# Designing a minibinder for an HPr family phosphocarrier

The target is an HPr family phosphocarrier from Bacillota.

Target sequence: MIVRELEVLNELGFHSRVACRITRSAGEFQSSVHVKKNGQSFDLKNVTGVMMANAKHGDVVTVEIEGPDEEAAAAAMEKLFAEKFGER

Starting binder: SSSEELTEEELEEEKENIEILVPDAMKLRKKIRRLEKAGSSSSASKKLLRKYRKIFRKMKADLREMERRVKGLSEEIKEEVQEVLQ

A model of the two together, with the target as the first chain:
């Protein structure tokens, strides 16, 4: 299992378009990808899960990745967050 | 804005976003219907139902906007979007 603390850098946070981008990226991997927030776990492989996490600009979220390709999945999530999900 | 045009790349992505969003919205609608049928007797169940409904309304609003911005959607995709929006 890989655990990362990632900052939400885009201005609008986890809205539908960003949720689709996260879901598409996470869906490329066999590993599970979850955000942990306030004692709850949200699956990033579906749009409902991403939107339920409701992360906002400036939030630092705990991302847990576990599976056979967890290193590649973690690198992809780090890159996606760092690039502001292709937004400002 | 209503006068904004999408590049070819943005158009392709928006179509993909619709294709990802529709199945999730349909699954969420089923979850909402199951909770409504079961009757929300606990405070936790009522909070979950309210949160699911809020997200579903947001998904529908976003789908309407995405559909408006994307030109040349197939009839198959248009029918899927309309099924969610009903």
């Amino acid at each position: 299992m890989i655990v990362r603390e990632l900052e939400v850098l885009n201005e609008l946070g986890f809205h539908s378009r960003v949720a689709c981008r996260i879901t598409r990226s996470a869906g490329e991997f066999q590993s599970s990808v979850h955000v942990k927030k306030n004692g709850q776990s949200f699956d990033l492989k579906n749009v409902t899960g991403v939107m339920m996490a409701n992360a906002k600009h400036g939030d630092v979220v705990t991302v847990e990745i576990e599976g056979p390709d967890e290193e590649a999945a973690a690198a992809a999530m780090e890159k996606l967050f760092a690039e502001k999900f292709g937004e400002r | 804005s209503s006068s904004e045009e999408l590049t070819e790349e943005e158009l392709e992505e928006e179509k993909e976003n619709i294709e990802i969003l529709v199945p999730d919205a349909m699954k969420l609608r089923k979850k909402i219907r199951r909770l409504e049928k079961a009757g929300s007797s606990s405070s936790a169940s009522k909070k979950l139902l309210r949160k699911y409904r809020k997200i579903f309304r947001k998904m529908k609003a976003d789908l309407r906007e995405m559909e408006r911005r994307v030109k040349g959607l197939s009839e198959e995709i248009k029918e899927e979007v309309q099924e969610v929006l009903q």

All structures and outcomes here are computed predictions, and none has been measured in an experiment.

## The charged side chains

In the binder's first helix, E14 forms a salt bridge with target R17. Might the replacement E14I make a weaker binder? The prediction is not weaker, just about equivalent. Isoleucine finds no steady contact, so the bridge seems dispensable.

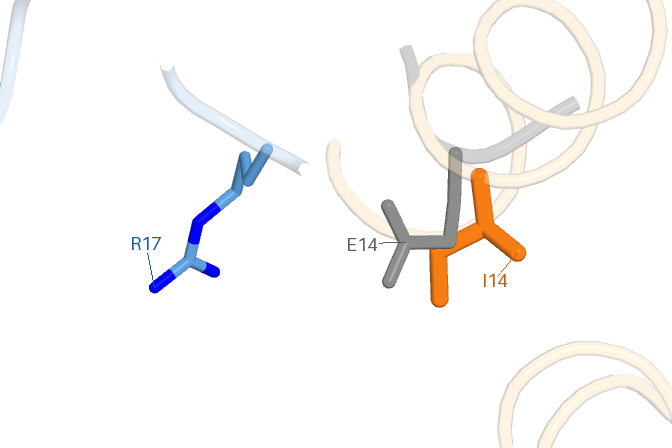
E14I beside target R17, with the old side chain gray, the new one orange and target residues blue. The close-ups each come from a single predicted structure, whose polar contacts are dashed; the description keeps to bonds found in a majority of the models.

K54, in the binder's second helix, has no steady target contact. Does K54R strengthen or weaken the modelled complex? It does neither. Arginine keeps the charge and likewise stays clear of the target.

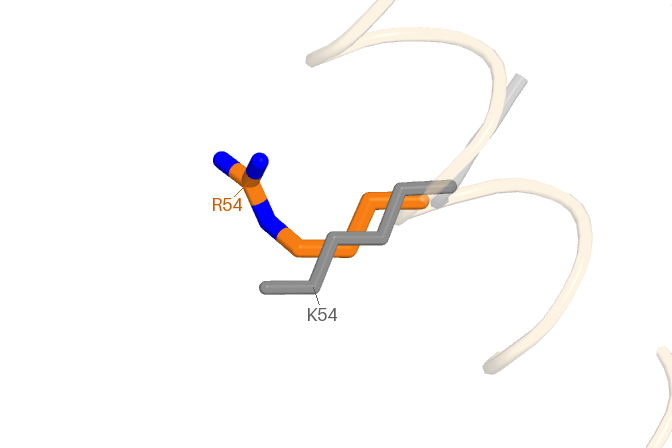
K54R, with no target residue near enough to draw.

Binder E16, in helix 1, pairs its charge with target R24. Which way does predicted affinity move with E16Q? It stays put. Neutral glutamine only grazes R24, suggesting that this bridge also adds little. The starting design remains the running best.

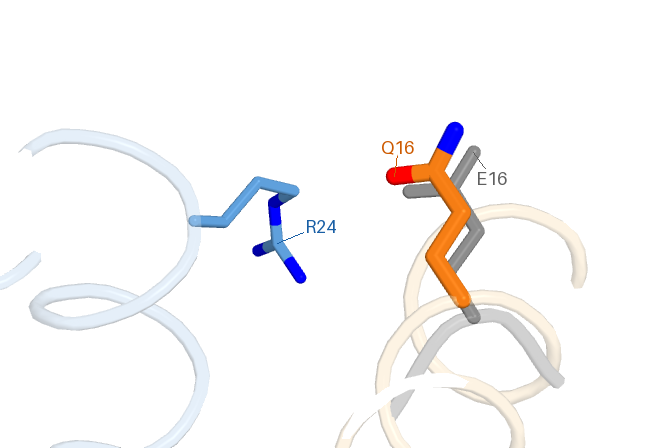
E16Q beside target R24.

## Around target C20, M51 and M52

Binder N17, in helix 1, rests on target C20 and hydrogen-bonds to target R24, while binder K51, in helix 2, lies against target M52. Would N17S/K51L make a weaker binder? Yes, it is predicted to. Both new residues keep the packing, but the shorter serine loses the hydrogen bond. That may be the cost, though this trial cannot separate the replacements.

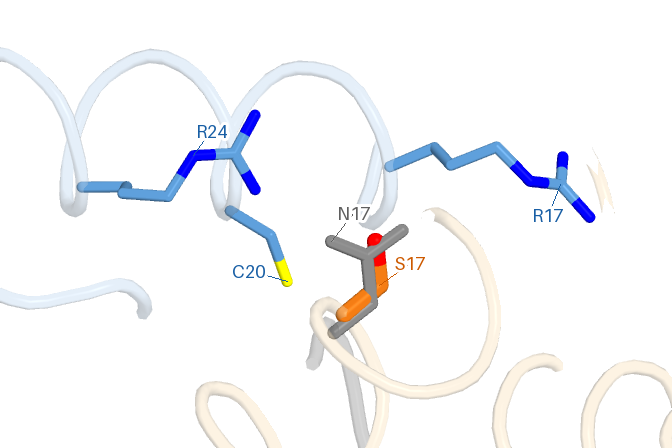
N17S with target R17, C20 and R24.

Binder I20, in helix 1, presses on target C20 and R24, and binder I55, in helix 2, on target M51 and M52. Does I20P/I55L strengthen or weaken the complex? It weakens it greatly in the prediction. Proline makes no steady contact. Leucine keeps both methionines and adds target T48, which binder M59 stops touching. Proline, which disrupts helices, is the likelier culprit, but neither replacement is tested alone.

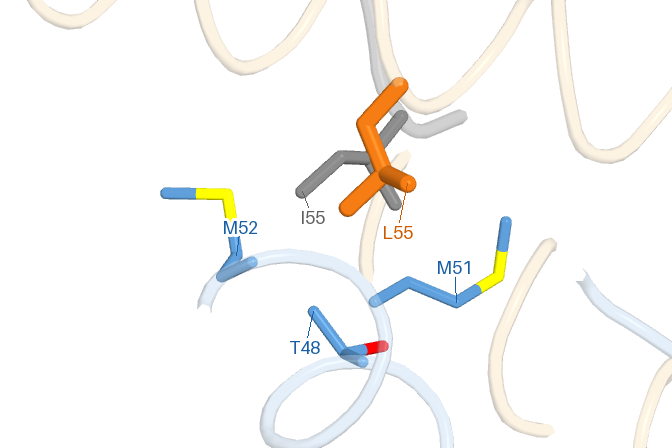
I55L with target T48, M51 and M52.

Binder K58, in helix 2, leans on target M51. Where does computed affinity go with K58R? Essentially nowhere. Arginine makes the same contact, probably because either long side chain can lie along a methionine.

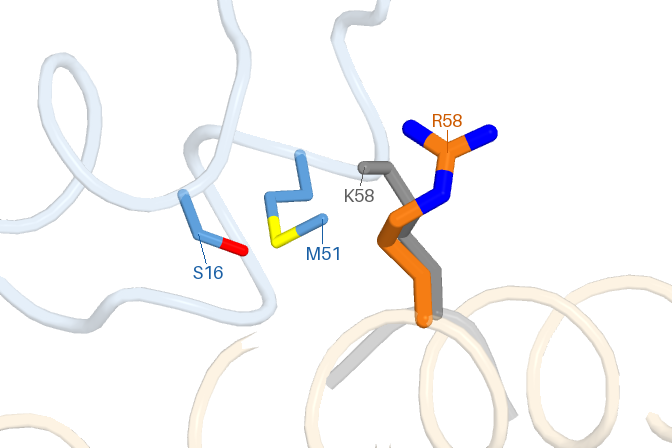
K58R with target S16 and M51.

Binder E16 bridges to target R24, and binder I20 meets both that arginine and target C20. Is binding any weaker with E16A/I20Y? Yes, the prediction is weaker. Alanine scarcely reaches R24, and tyrosine lies on target T23 and R24, leaving C20. Since E16Q gives up the bridge harmlessly, suspicion falls on the bulky ring.

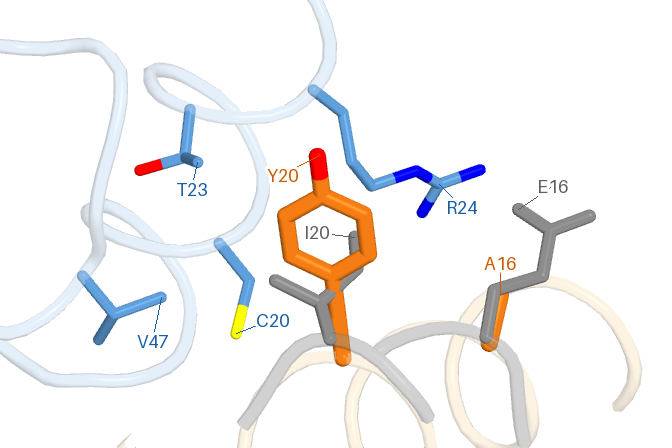
E16A/I20Y with target C20, T23, R24 and V47.

Binder I55 sits against target M51 and M52. Does I55D tighten or loosen the modelled complex? It loosens it greatly. Aspartate hardly touches either methionine, and binder M59 loses target T48. A short, charged side chain is probably a poor partner for this greasy patch.

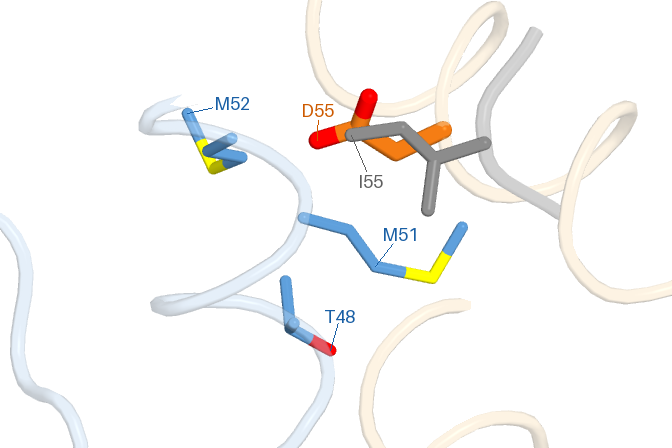
I55D with target T48, M51 and M52.

One helical turn along, binder M59 contacts target V47, T48 and M51. In which direction does predicted affinity move with M59F? Upward, and this design becomes the running best. Phenylalanine keeps V47 and M51 but gives up T48, so added contacts do not explain the gain. Perhaps a rigid ring fits this nonpolar surface better than a flexible chain.

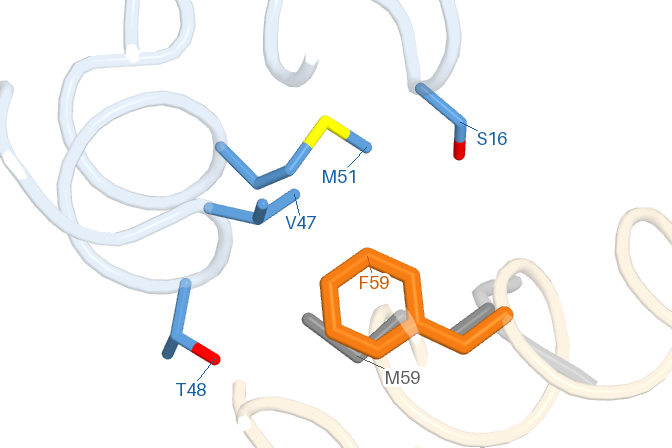
M59F with target S16, V47, T48 and M51.

## Facing the target's arginines

With F59 carried forward, binder E13, in helix 1, bridges to target R21 and R24, and binder E16 to R24. Might E13R/E16H make a weaker binder? No, the two designs are predicted to be about equal. Arginine puts a positive charge near R21, and histidine rests on R24. Even losing these bridges together is tolerated, perhaps because water competes for exposed charges.

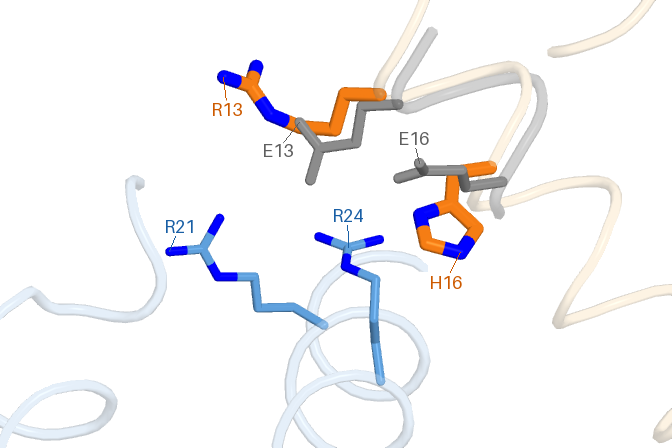
E13R/E16H with target R21 and R24.

In the running best, binder N17 touches target C20 but lacks its earlier hydrogen bond. Does N17D strengthen or weaken the complex? It weakens it sharply in the model. Aspartate keeps C20 and even gains a salt bridge to target R24, so the contacts do not explain the loss. One possibility is that stripping water from a charge beside C20 costs more than the bridge repays.

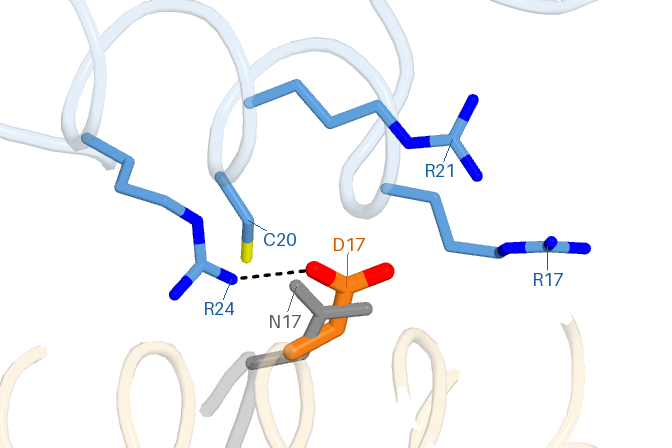
N17D with target R17, C20, R21 and R24.

Binder K54 still has no steady partner on the target. Which way does predicted affinity move with K54R now that F59 is present? It holds level. Arginine again makes no lasting contact, and although binder I20 slips off target C20, there is no evident cost.

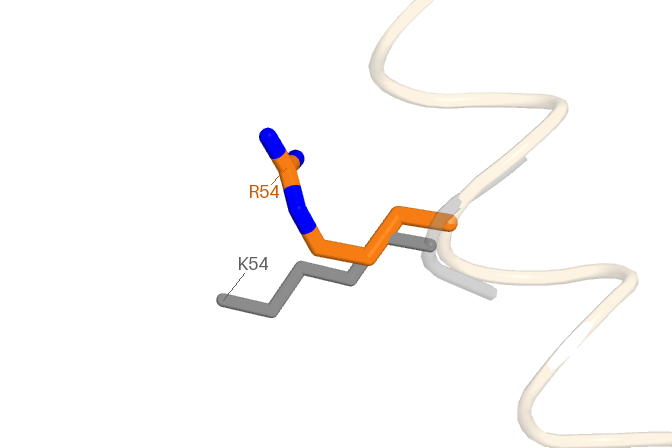
K54R in the F59 design, with no target residue close enough to show.

Now take binder N17, on target C20, together with the free K54. Would N17D/K54R bind more weakly? Yes, far more weakly, by prediction. Aspartate keeps C20 without forming a bridge, and arginine remains unengaged. Binder E13 loses its bridge to target R24, and binder M66 leaves target R17. The single replacements point to N17D as the cause.

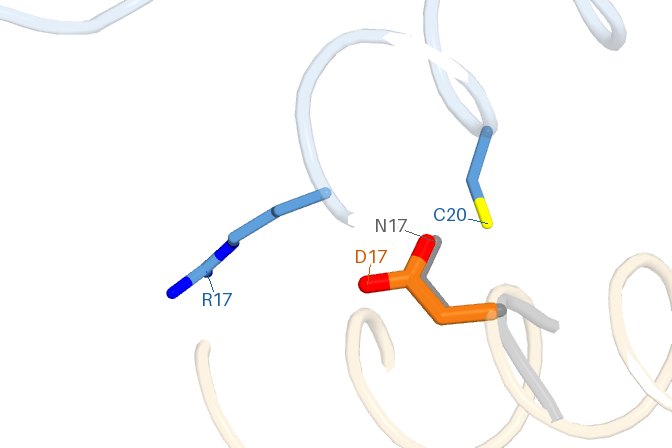
N17D with target R17 and C20.

Binder E16 pairs with target R24, next to N17 on target C20. Does E16Q/N17D strengthen or weaken the predicted complex? It weakens it, though less drastically than N17D alone. Glutamine only brushes R24, aspartate bridges to it while keeping C20, and binder I20 and M66 lose target C20 and R17, respectively. Removing a neighbouring negative charge may soften the aspartate's penalty.

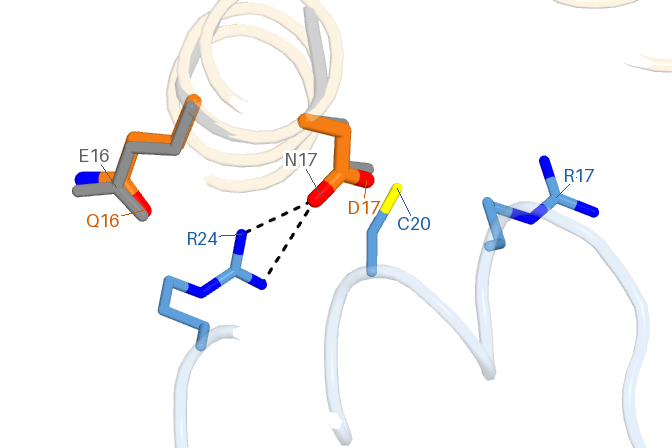
E16Q/N17D with target R17, C20 and R24.

## From target S16 to V47

Binder D62, in helix 2, touches and hydrogen-bonds to target S16, while binder E16 bridges to target R24. Where does computed affinity go with E16I/D62S? It stays about where it was. Isoleucine lies against R24, and serine keeps the hydrogen bond, which may be all that position needs. Binder L21 takes over target C20 from I20, and binder M66 leaves target R17.

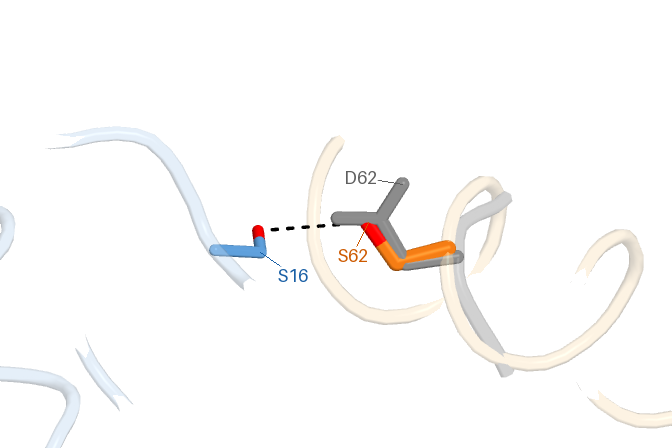
D62S beside target S16.

Binder Y52, in helix 2, rests on target M52, and D62 bonds to target S16. Might Y52V/D62E make a weaker binder? Yes, the model says so. Valine hardly reaches M52. Glutamate touches target S16 and R17 and bridges to the latter, but loses the hydrogen bond. Binder I20 and M66 again lose target C20 and R17. Either replacement could be responsible.

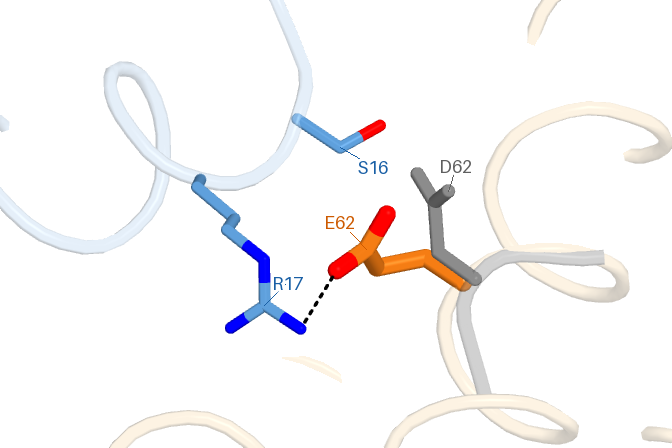
D62E with target S16 and R17.

Binder E13 bridges to target R21 and R24, and binder I20 sits on target C20 and R24. Does E13Y/I20W strengthen or weaken the complex? It is predicted to weaken it greatly. Tyrosine only skims target R17 and R21. Tryptophan covers target C20, T23 and R24, while binder N17 loses C20 and binder L21 loses target V47. The large ring may prop the helix away, though E13Y could share the blame.

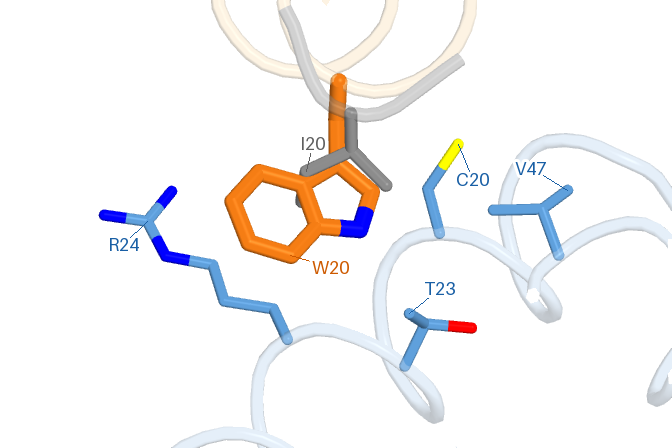
I20W with target C20, T23, R24 and V47.

Binder S2, in the loop at the start of the chain, has no steady target contact. Binder D24, in helix 1, touches target V47 and hydrogen-bonds to its backbone. Which way does predicted affinity move with S2H/D24A? Upward, giving a new running best. Histidine makes no steady contact, and alanine just grazes target V47 and T48. Binder I20 gains V47 as F59 lets it go, while binder L21 gains target C20 and binder E16 packs against target R24. Removing a charge beside V47 may let helix 1 settle more snugly, although D24A is not tested alone.

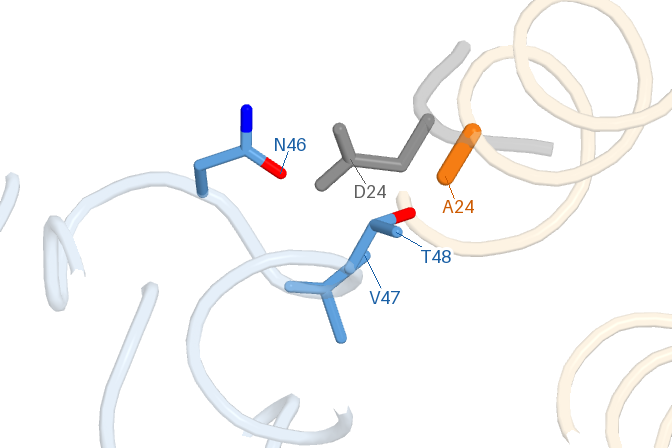
D24A with target N46, V47 and T48.

## The resulting complex

The best design overall carries S2H/D24A/M59F. It is predicted to bind far better than the starting design, and its interface is modelled with confidence.

Final binder: SHSEELTEEELEEEKENIEILVPAAMKLRKKIRRLEKAGSSSSASKKLLRKYRKIFRKFKADLREMERRVKGLSEEIKEEVQEVLQ

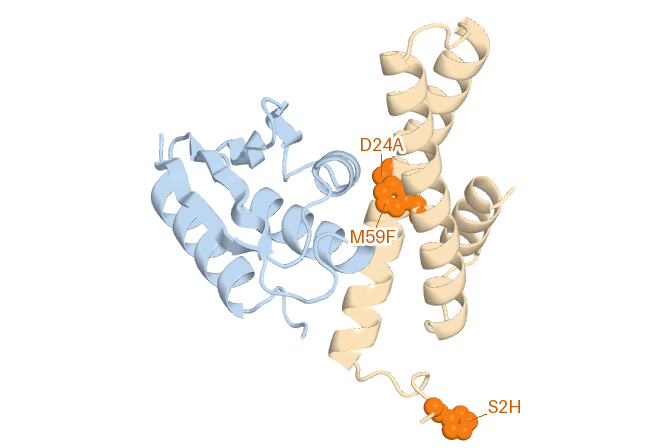
The whole final complex, with the target pale blue, the binder pale orange and side chains that differ from the start as orange spheres.

## What this target wants from a binder

The predictions favor nonpolar packing on target C20, V47, M51 and M52. On binder helix 2, that means a hydrophobic residue at 55, phenylalanine at 59 and probably a large side chain such as tyrosine at 52. On helix 1, they favor isoleucine at 20 beside L21, neutral asparagine at 17 and, as tested alongside S2H, a small alanine at 24. At binder position 62, aspartate or serine can supply the hydrogen bond to target S16.

The binder's salt bridges from positions 13, 14 and 16 appear negotiable, and lysine and arginine serve equally at 54 and 58. The predictions argue most clearly against aspartate at 17 or 55, even where it gains a salt bridge. Proline and large aromatic rings at 20 also look best avoided, though that evidence comes only from paired replacements.